Changing a nanobody against ribosomal protein bS18m

The target is the small ribosomal subunit protein bS18m from Agaricomycetidae.

Target sequence: MSRMDHMIRTKPRQVAKTSRQARKTDIFYQLGIDPLSMATNASVLSEYVTEMGLIKPRLITNLTVKSQRKIGKAIRRARMMGVLPIFHKLWA

Starting nanobody, numbered sequentially rather than by an antibody scheme: EVQLVESGGGQVETGGSLRLSCQASGSILSLTLVAWFRQRPGKEREFVATIFLRTGTLTYGSSVKGRFTISRDNAKSTVYLQMNSLKPEDTAVYYCYAFRRLLGSWGQGTQVTVSS

Computed backbone of the complex, before any changes:
Amino acid sequence: MSRMDHMIRTKPRQVAKTSRQARKTDIFYQLGIDPLSMATNASVLSEYVTEMGLIKPRLITNLTVKSQRKIGKAIRRARMMGVLPIFHKLWA
Amino acid sequence: EVQLVESGGGQVETGGSLRLSCQASGSILSLTLVAWFRQRPGKEREFVATIFLRTGTLTYGSSVKGRFTISRDNAKSTVYLQMNSLKPEDTAVYYCYAFRRLLGSWGQGTQVTVSS
């Protein structure tokens, strides 16, 4: 009881990776792929969008700043082109 | 976290062929992509090939296009790299890489040596 409570499981505040750290986790950097080229690949883009359709922040994506900006652009482009699935209510 | 085990490396003469295997824990159908990278002596790790598992799309590095082929066997949870027309500059440690849920995993690497 008290010892379990003293060992509080509150997670430390998460911080975005530094530029150097993010290069190691940024698949676009690692693969040498321009994130804008993913505008036609909905399966890749869906990894960077929440269930509510919001673009995930760098704290979650672990992308470099450059890749983050470009993947956001690719997502918006994919939606305008109809490539990214549009979440519709049941009647749609 | 997915675990990856590479195999199939070794020594081969110029013009020869090798097939690398990368076996993943669990189903590869749950992965976003699997890729091969290589690290040549004294060089940074470089991209070789990738397969996007949901679309089946394949992408190759320019230095290996036309000579290397990436493929998969879903039943064996394995991705392959068929390396043909090998050259001495293909000598490297080859690494398998998998990406899922915004997390990447690396295999241990397998040495490929191409003798002249």

All structures here are computed, and every verdict on binding rests on their predicted interfaces rather than on measurement.

Round 1. The binder's T50, in CDR2, grazes target L31. Its L102, in CDR3, rests against target E47, Y48 and I60 and makes a backbone hydrogen bond to E47. Are T50S and L102W bad news for predicted binding?

Result: Yes, very bad news, and the starting design remains the parent sequence. No reliable pose emerges, so new contacts cannot be read. Tryptophan may be too bulky for the leucine's site, but the two changes are not separated.

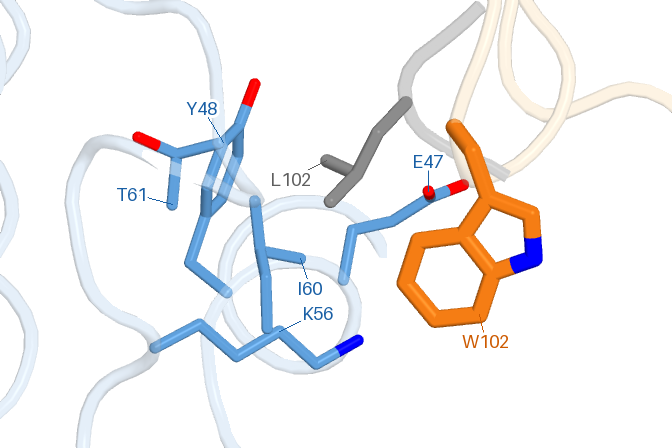
L102W laid onto the parent's pose, with the old side chain gray, the new one orange, and target E47, Y48, K56, I60 and T61 blue. Dashes in these pictures mark polar contacts in a single prediction; the text goes by what most predictions agree on, which may be fewer bonds.

Round 2. In the binder's CDR3, Y97 lies against target I27, while L102 meets target E47, Y48 and I60. Do Y97S and L102F improve predicted affinity?

Result: No, modelled affinity drops sharply, and both are discarded. The binder has no dependable placement. Serine probably leaves the hydrophobic I27 partly uncovered, and a rigid ring may fit poorly at 102.

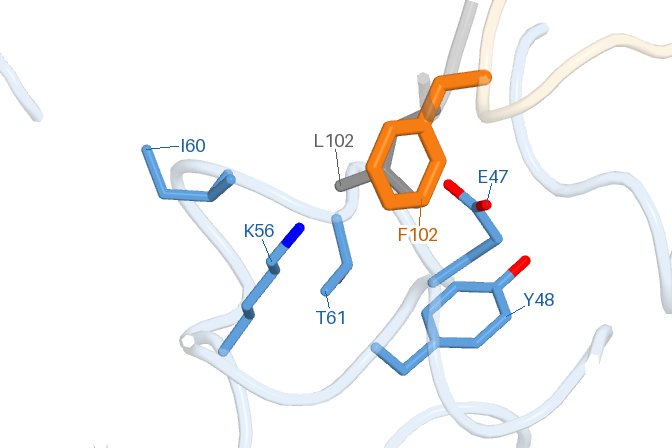
L102F beside target E47, Y48, K56, I60 and T61.

Round 3. The binder's R101, in CDR3, hydrogen-bonds to target E47 through its backbone. Would R101N count as an affinity-maturing change in the model?

Result: Yes, it matures predicted affinity and enters the parent sequence. N101 keeps the same backbone bond, which needs no particular side chain. The contacts do not explain the gain.

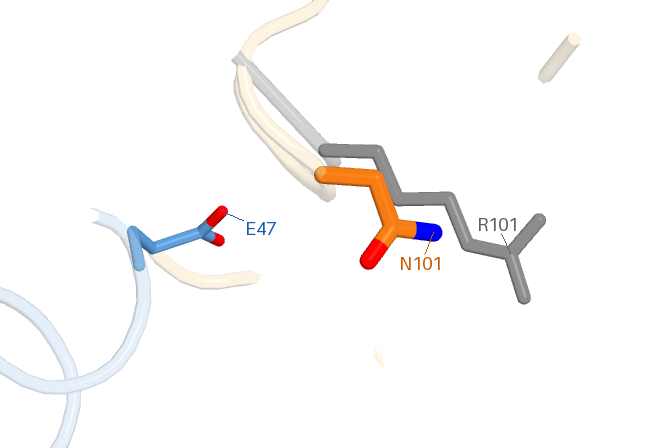
R101N beside target E47.

Round 4. The binder's Y97 leans on I27, in a target helix. Does the Y97N variant lose predicted affinity?

Result: Yes, much of the computed affinity is lost, and the parent sequence stands. No convincing complex forms. Because this change comes alone, it suggests that the parent relies on cover for I27 that a small, polar asparagine cannot supply.

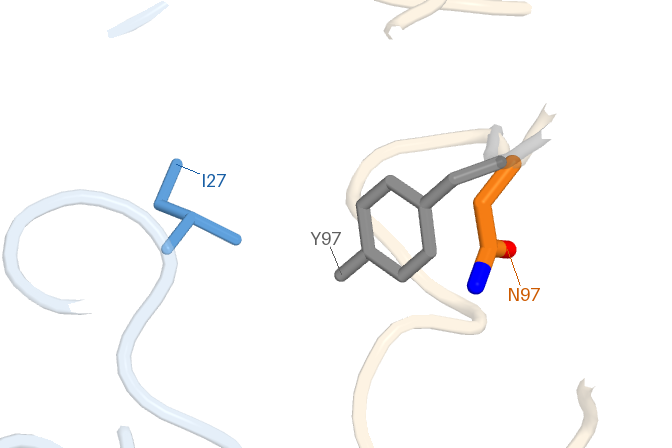
Y97N laid onto the parent's pose, near target I27.

Round 5. In the binder's CDR2, L53 has no lasting target contact and T55 only brushes target N41. Should we expect L53I and T55Y to boost binding?

Result: Yes, a boost is predicted, and both join the parent sequence. I53 still has no steady partner, while Y55 settles against N41 in a target loop. The added contact may help, but neither change is tested alone.

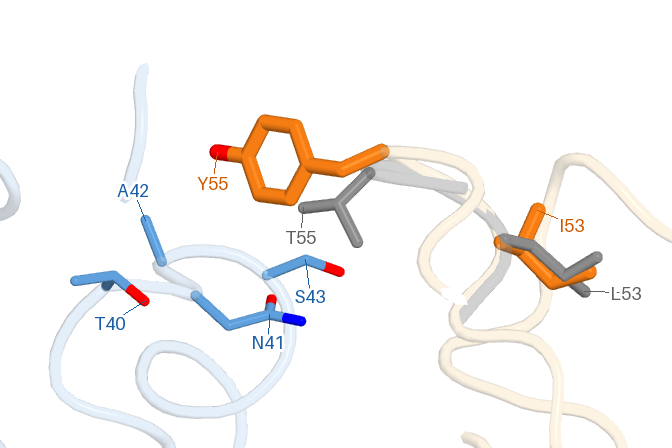
T55Y and L53I with target T40, N41, A42 and S43.

Round 6. The binder's F99, in CDR3, spans target I27 and E47, and its L102 adjoins target E47, Y48 and I60. Are F99L and L102I bad news for modelled binding?

Result: Yes, predicted binding is far worse, and neither is kept. The pose is uncertain. Both positions stay hydrophobic, so shape probably matters: one loses a ring, and the other now branches closer to the backbone.

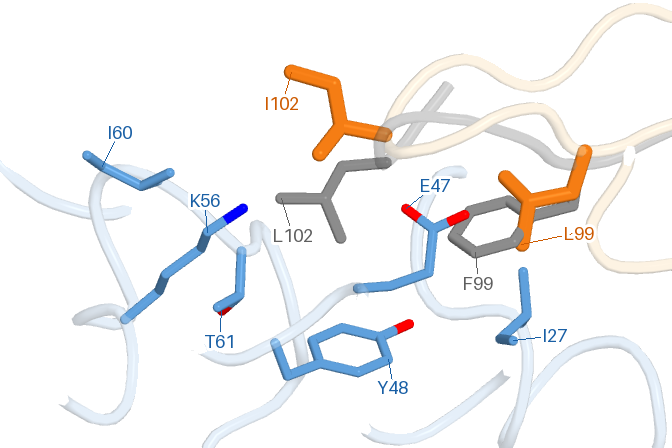
L102I and F99L laid onto the parent's pose, with target I27, E47, Y48 and I60.

Round 7. The binder's T50 lightly touches target L31, and its Y97 covers target I27. Do T50S and Y97R improve computed affinity?

Result: No, predicted affinity falls steeply, leaving the parent sequence unchanged. There is no trustworthy pose to inspect. Charged arginine is plausibly a poor replacement for a ring against I27, though T50S may contribute.

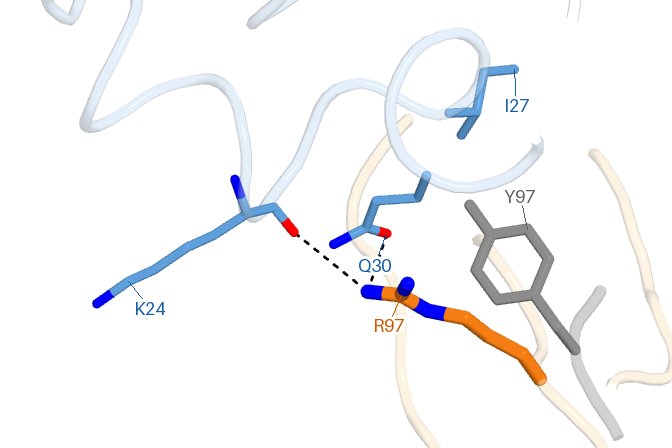
Y97R with target K24, I27 and Q30.

Round 8. The binder's L33, in CDR1, skims target I27 and L31, while its F99 presses on target I27 and E47. Would L33I with F99I be predicted to mature affinity?

Result: No, the pair severely erodes modelled affinity and is dropped. The binder cannot be placed with confidence. Isoleucine at 99 may lack the reach to span both partners; the share due to L33I is unknown.

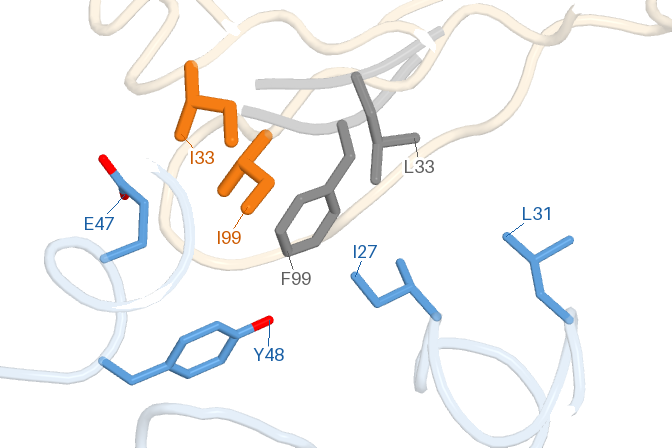
F99I and L33I with target I27, L31, E47 and Y48.

Round 9. The binder's F52, in CDR2, sits on a hydrophobic patch of target I33, M38 and V44. Its L102 contacts target E47, Y48 and I60. Does the variant with F52L and L102F lose predicted affinity?

Result: Yes, the computed loss is large, and the parent sequence stays. No clear binding pose appears. Leucine may underfill the patch, phenylalanine may crowd the site at 102, or both.

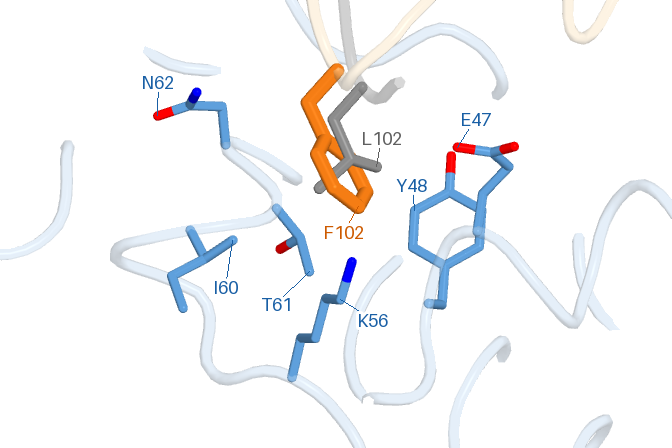
L102F with target E47, Y48, K56, I60, T61 and N62.

Round 10. In the binder's CDR3, Y97 rests on target I27 and G104 has no consistent target contact. Should we expect Y97N and G104Q to boost binding?

Result: Yes, a boost is predicted, and both are carried forward. N97 now only grazes I27, but Q104 lies against it and hydrogen-bonds to target Q30 and the backbone of target T25. Since Y97N alone does badly in round 4, glutamine probably compensates by covering I27 and adding polar anchors, although the parent's CDR2 also differs between these rounds.

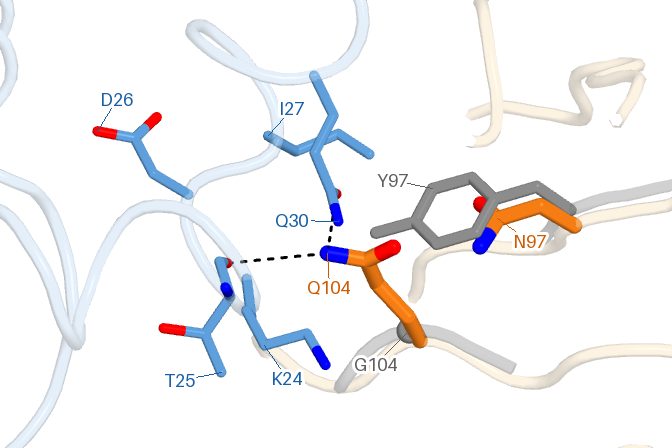
G104Q and Y97N with target K24, T25, D26, I27 and Q30.

Round 11. The binder's Y55 lies on target N41, and its F99 bridges target I27 and E47. Are Y55A and F99L bad news for predicted binding?

Result: Yes, modelled binding is worse, and both are set aside. A55 scarcely reaches N41, and L99 keeps I27 but loses E47. The binder's T32 also loses its packing and hydrogen bond with E47, and its L102 loses the backbone bond. The F99 ring may therefore support the whole arrangement around E47, though Y55A could share the blame.

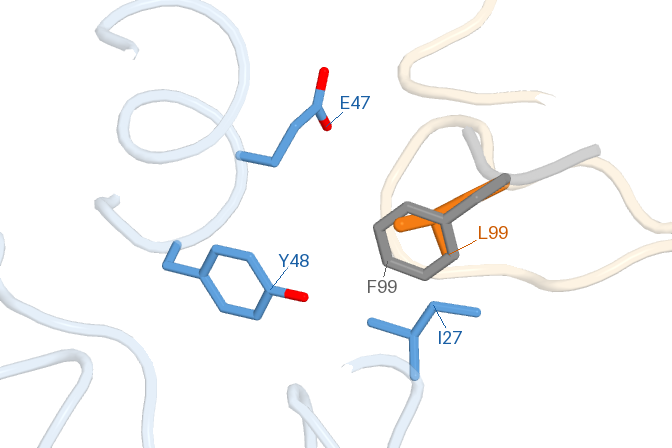
F99L with target I27, E47 and Y48.

Round 12. The binder's F99 contacts target I27 and E47. Does F99I alone improve predicted affinity?

Result: No, computed affinity drops sharply, and F99 stays. No credible pose remains. This isolates position 99: hydrophobicity is apparently not enough, and the ring's flat shape and reach are likely needed.

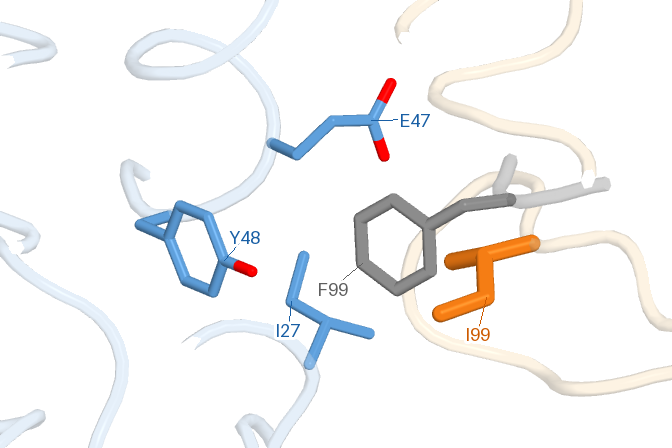
F99I with target I27, E47 and Y48.

Round 13. The binder's F52 covers target I33, M38 and V44, and its F99 meets target I27 and E47. Would F52L with F99P mature affinity in the model?

Result: No, predicted affinity erodes badly, and neither is adopted. The complex is too uncertain to show contacts. Two rings disappear together, and proline may also distort the CDR3 backbone.

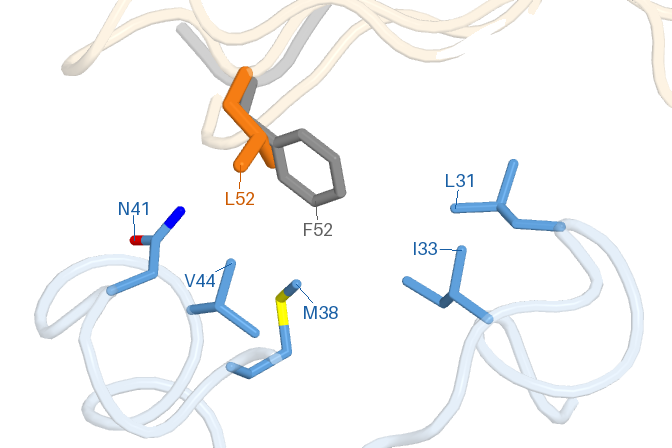
F52L laid onto the parent's pose, with target L31, I33, M38, N41 and V44.

Round 14. The binder's L33 and Q104 both now rest on target I27, and Q104 hydrogen-bonds to target T25 and Q30. Does the variant with L33Y and Q104W lose predicted affinity?

Result: Yes, the modelled loss is large, and the parent sequence holds. Y33 contacts target I27 and L31, and W104 spreads over target K24, T25, I27 and Q30, but the glutamine's hydrogen bonds are gone. Broader contact may not repay their loss, or Y33 may crowd the site.

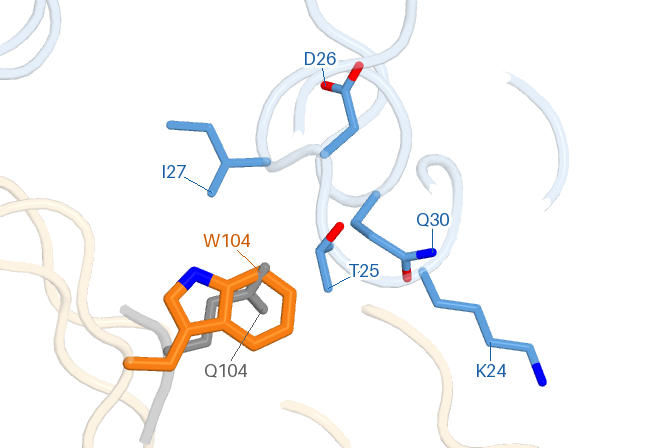
Q104W with target K24, T25, D26, I27 and Q30.

Round 15. The binder's T32, in CDR1, touches target V44 and E47 and hydrogen-bonds to E47. Its R54, in CDR2, lies along target S43. Should we expect T32Q and R54S to boost binding?

Result: No, expect a decline, so neither is retained. Q32 contacts S43, V44 and E47, with hydrogen bonds to S43, E47 and the V44 backbone, and S54 bonds to S43. However, the binder's F99 loses its contact with E47. The longer glutamine may disturb packing that is worth more than the new bonds.

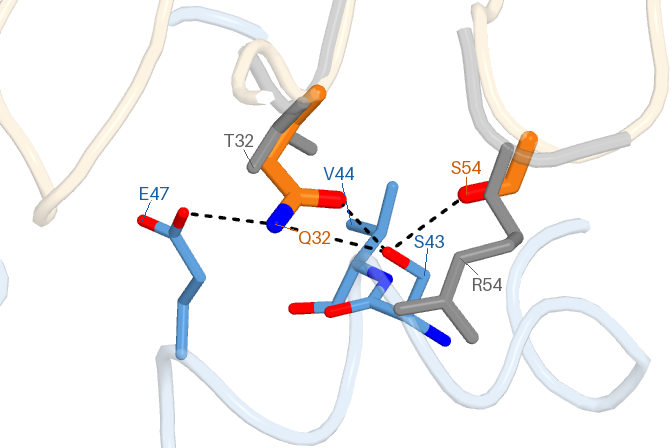
T32Q and R54S with target S43, V44 and E47.

Round 16. The binder's V34, in CDR1, has no regular target contact, and its Y55 leans on target N41. Are V34T and Y55T bad news for predicted binding?

Result: No, the prediction is neither good nor bad, and the parent sequence is kept. T34 gains no steady contact, while T55 sits against N41. Tyrosine thus seems dispensable here, which cautions against crediting it alone for round 5.

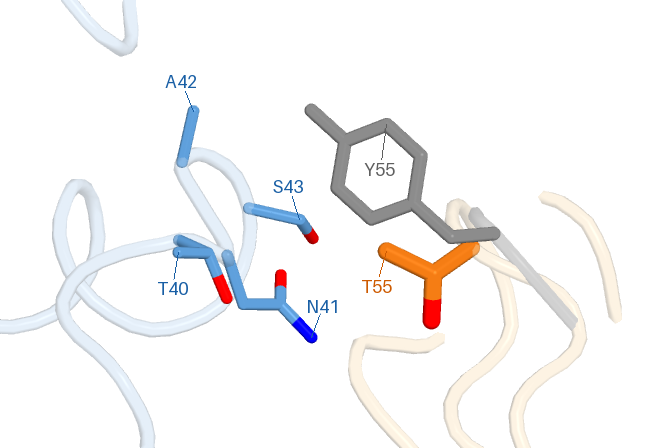
Y55T with target T40, N41, A42 and S43.

Round 17. The binder's R54 and Y55 contact target S43 and N41, respectively. Do R54Y and Y55F improve computed affinity?

Result: No, predicted affinity is about steady, and neither is taken up. Y54 and F55 keep the same partners, suggesting that neither the arginine's charge nor the hydroxyl at 55 is essential.

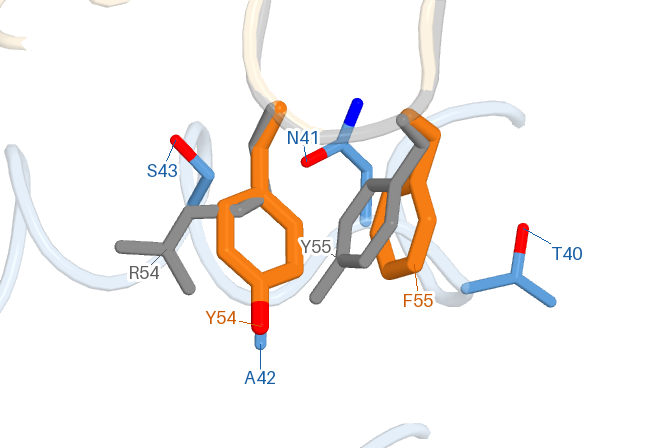
Y55F and R54Y with target T40, N41, A42 and S43.

The best design is the one from round 10. It carries L53I, T55Y, Y97N, R101N and G104Q, has a confidently modelled interface, and is predicted to bind far better than the start.

Final sequence: EVQLVESGGGQVETGGSLRLSCQASGSILSLTLVAWFRQRPGKEREFVATIFIRYGTLTYGSSVKGRFTISRDNAKSTVYLQMNSLKPEDTAVYYCNAFRNLLQSWGQGTQVTVSS

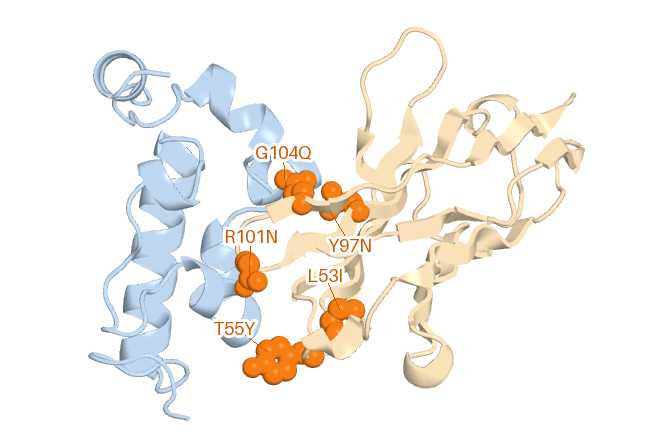
The final complex, with the target pale blue, the binder pale orange, and side chains that differ from the start as orange spheres.

Against this target, the predictions favor a binder that surrounds target E47 with a short hydrogen-bonding side chain at 32, phenylalanine at 99, and backbone bonds from 101 and 102. Asparagine is preferred to arginine at 101. Target I27 appears to need cover, best supplied here by the binder's L33, F99 and Q104, with the glutamine also bonding to target T25 and Q30.

The predictions also favor keeping the binder's F52 on target I33, M38 and V44, and its L102 against target Y48 and I60, although neither is changed alone. Framework residues F37 and F47 of the binder cover target L31 and are untested. Binder positions 54 and 55 are more tolerant.

The changes to avoid, by these predictions, are removing the ring at 99 and shrinking 97 without other cover for target I27. Pairs that put larger side chains at 32, 33, 102 or in place of Q104 also fare poorly, even when they add contacts.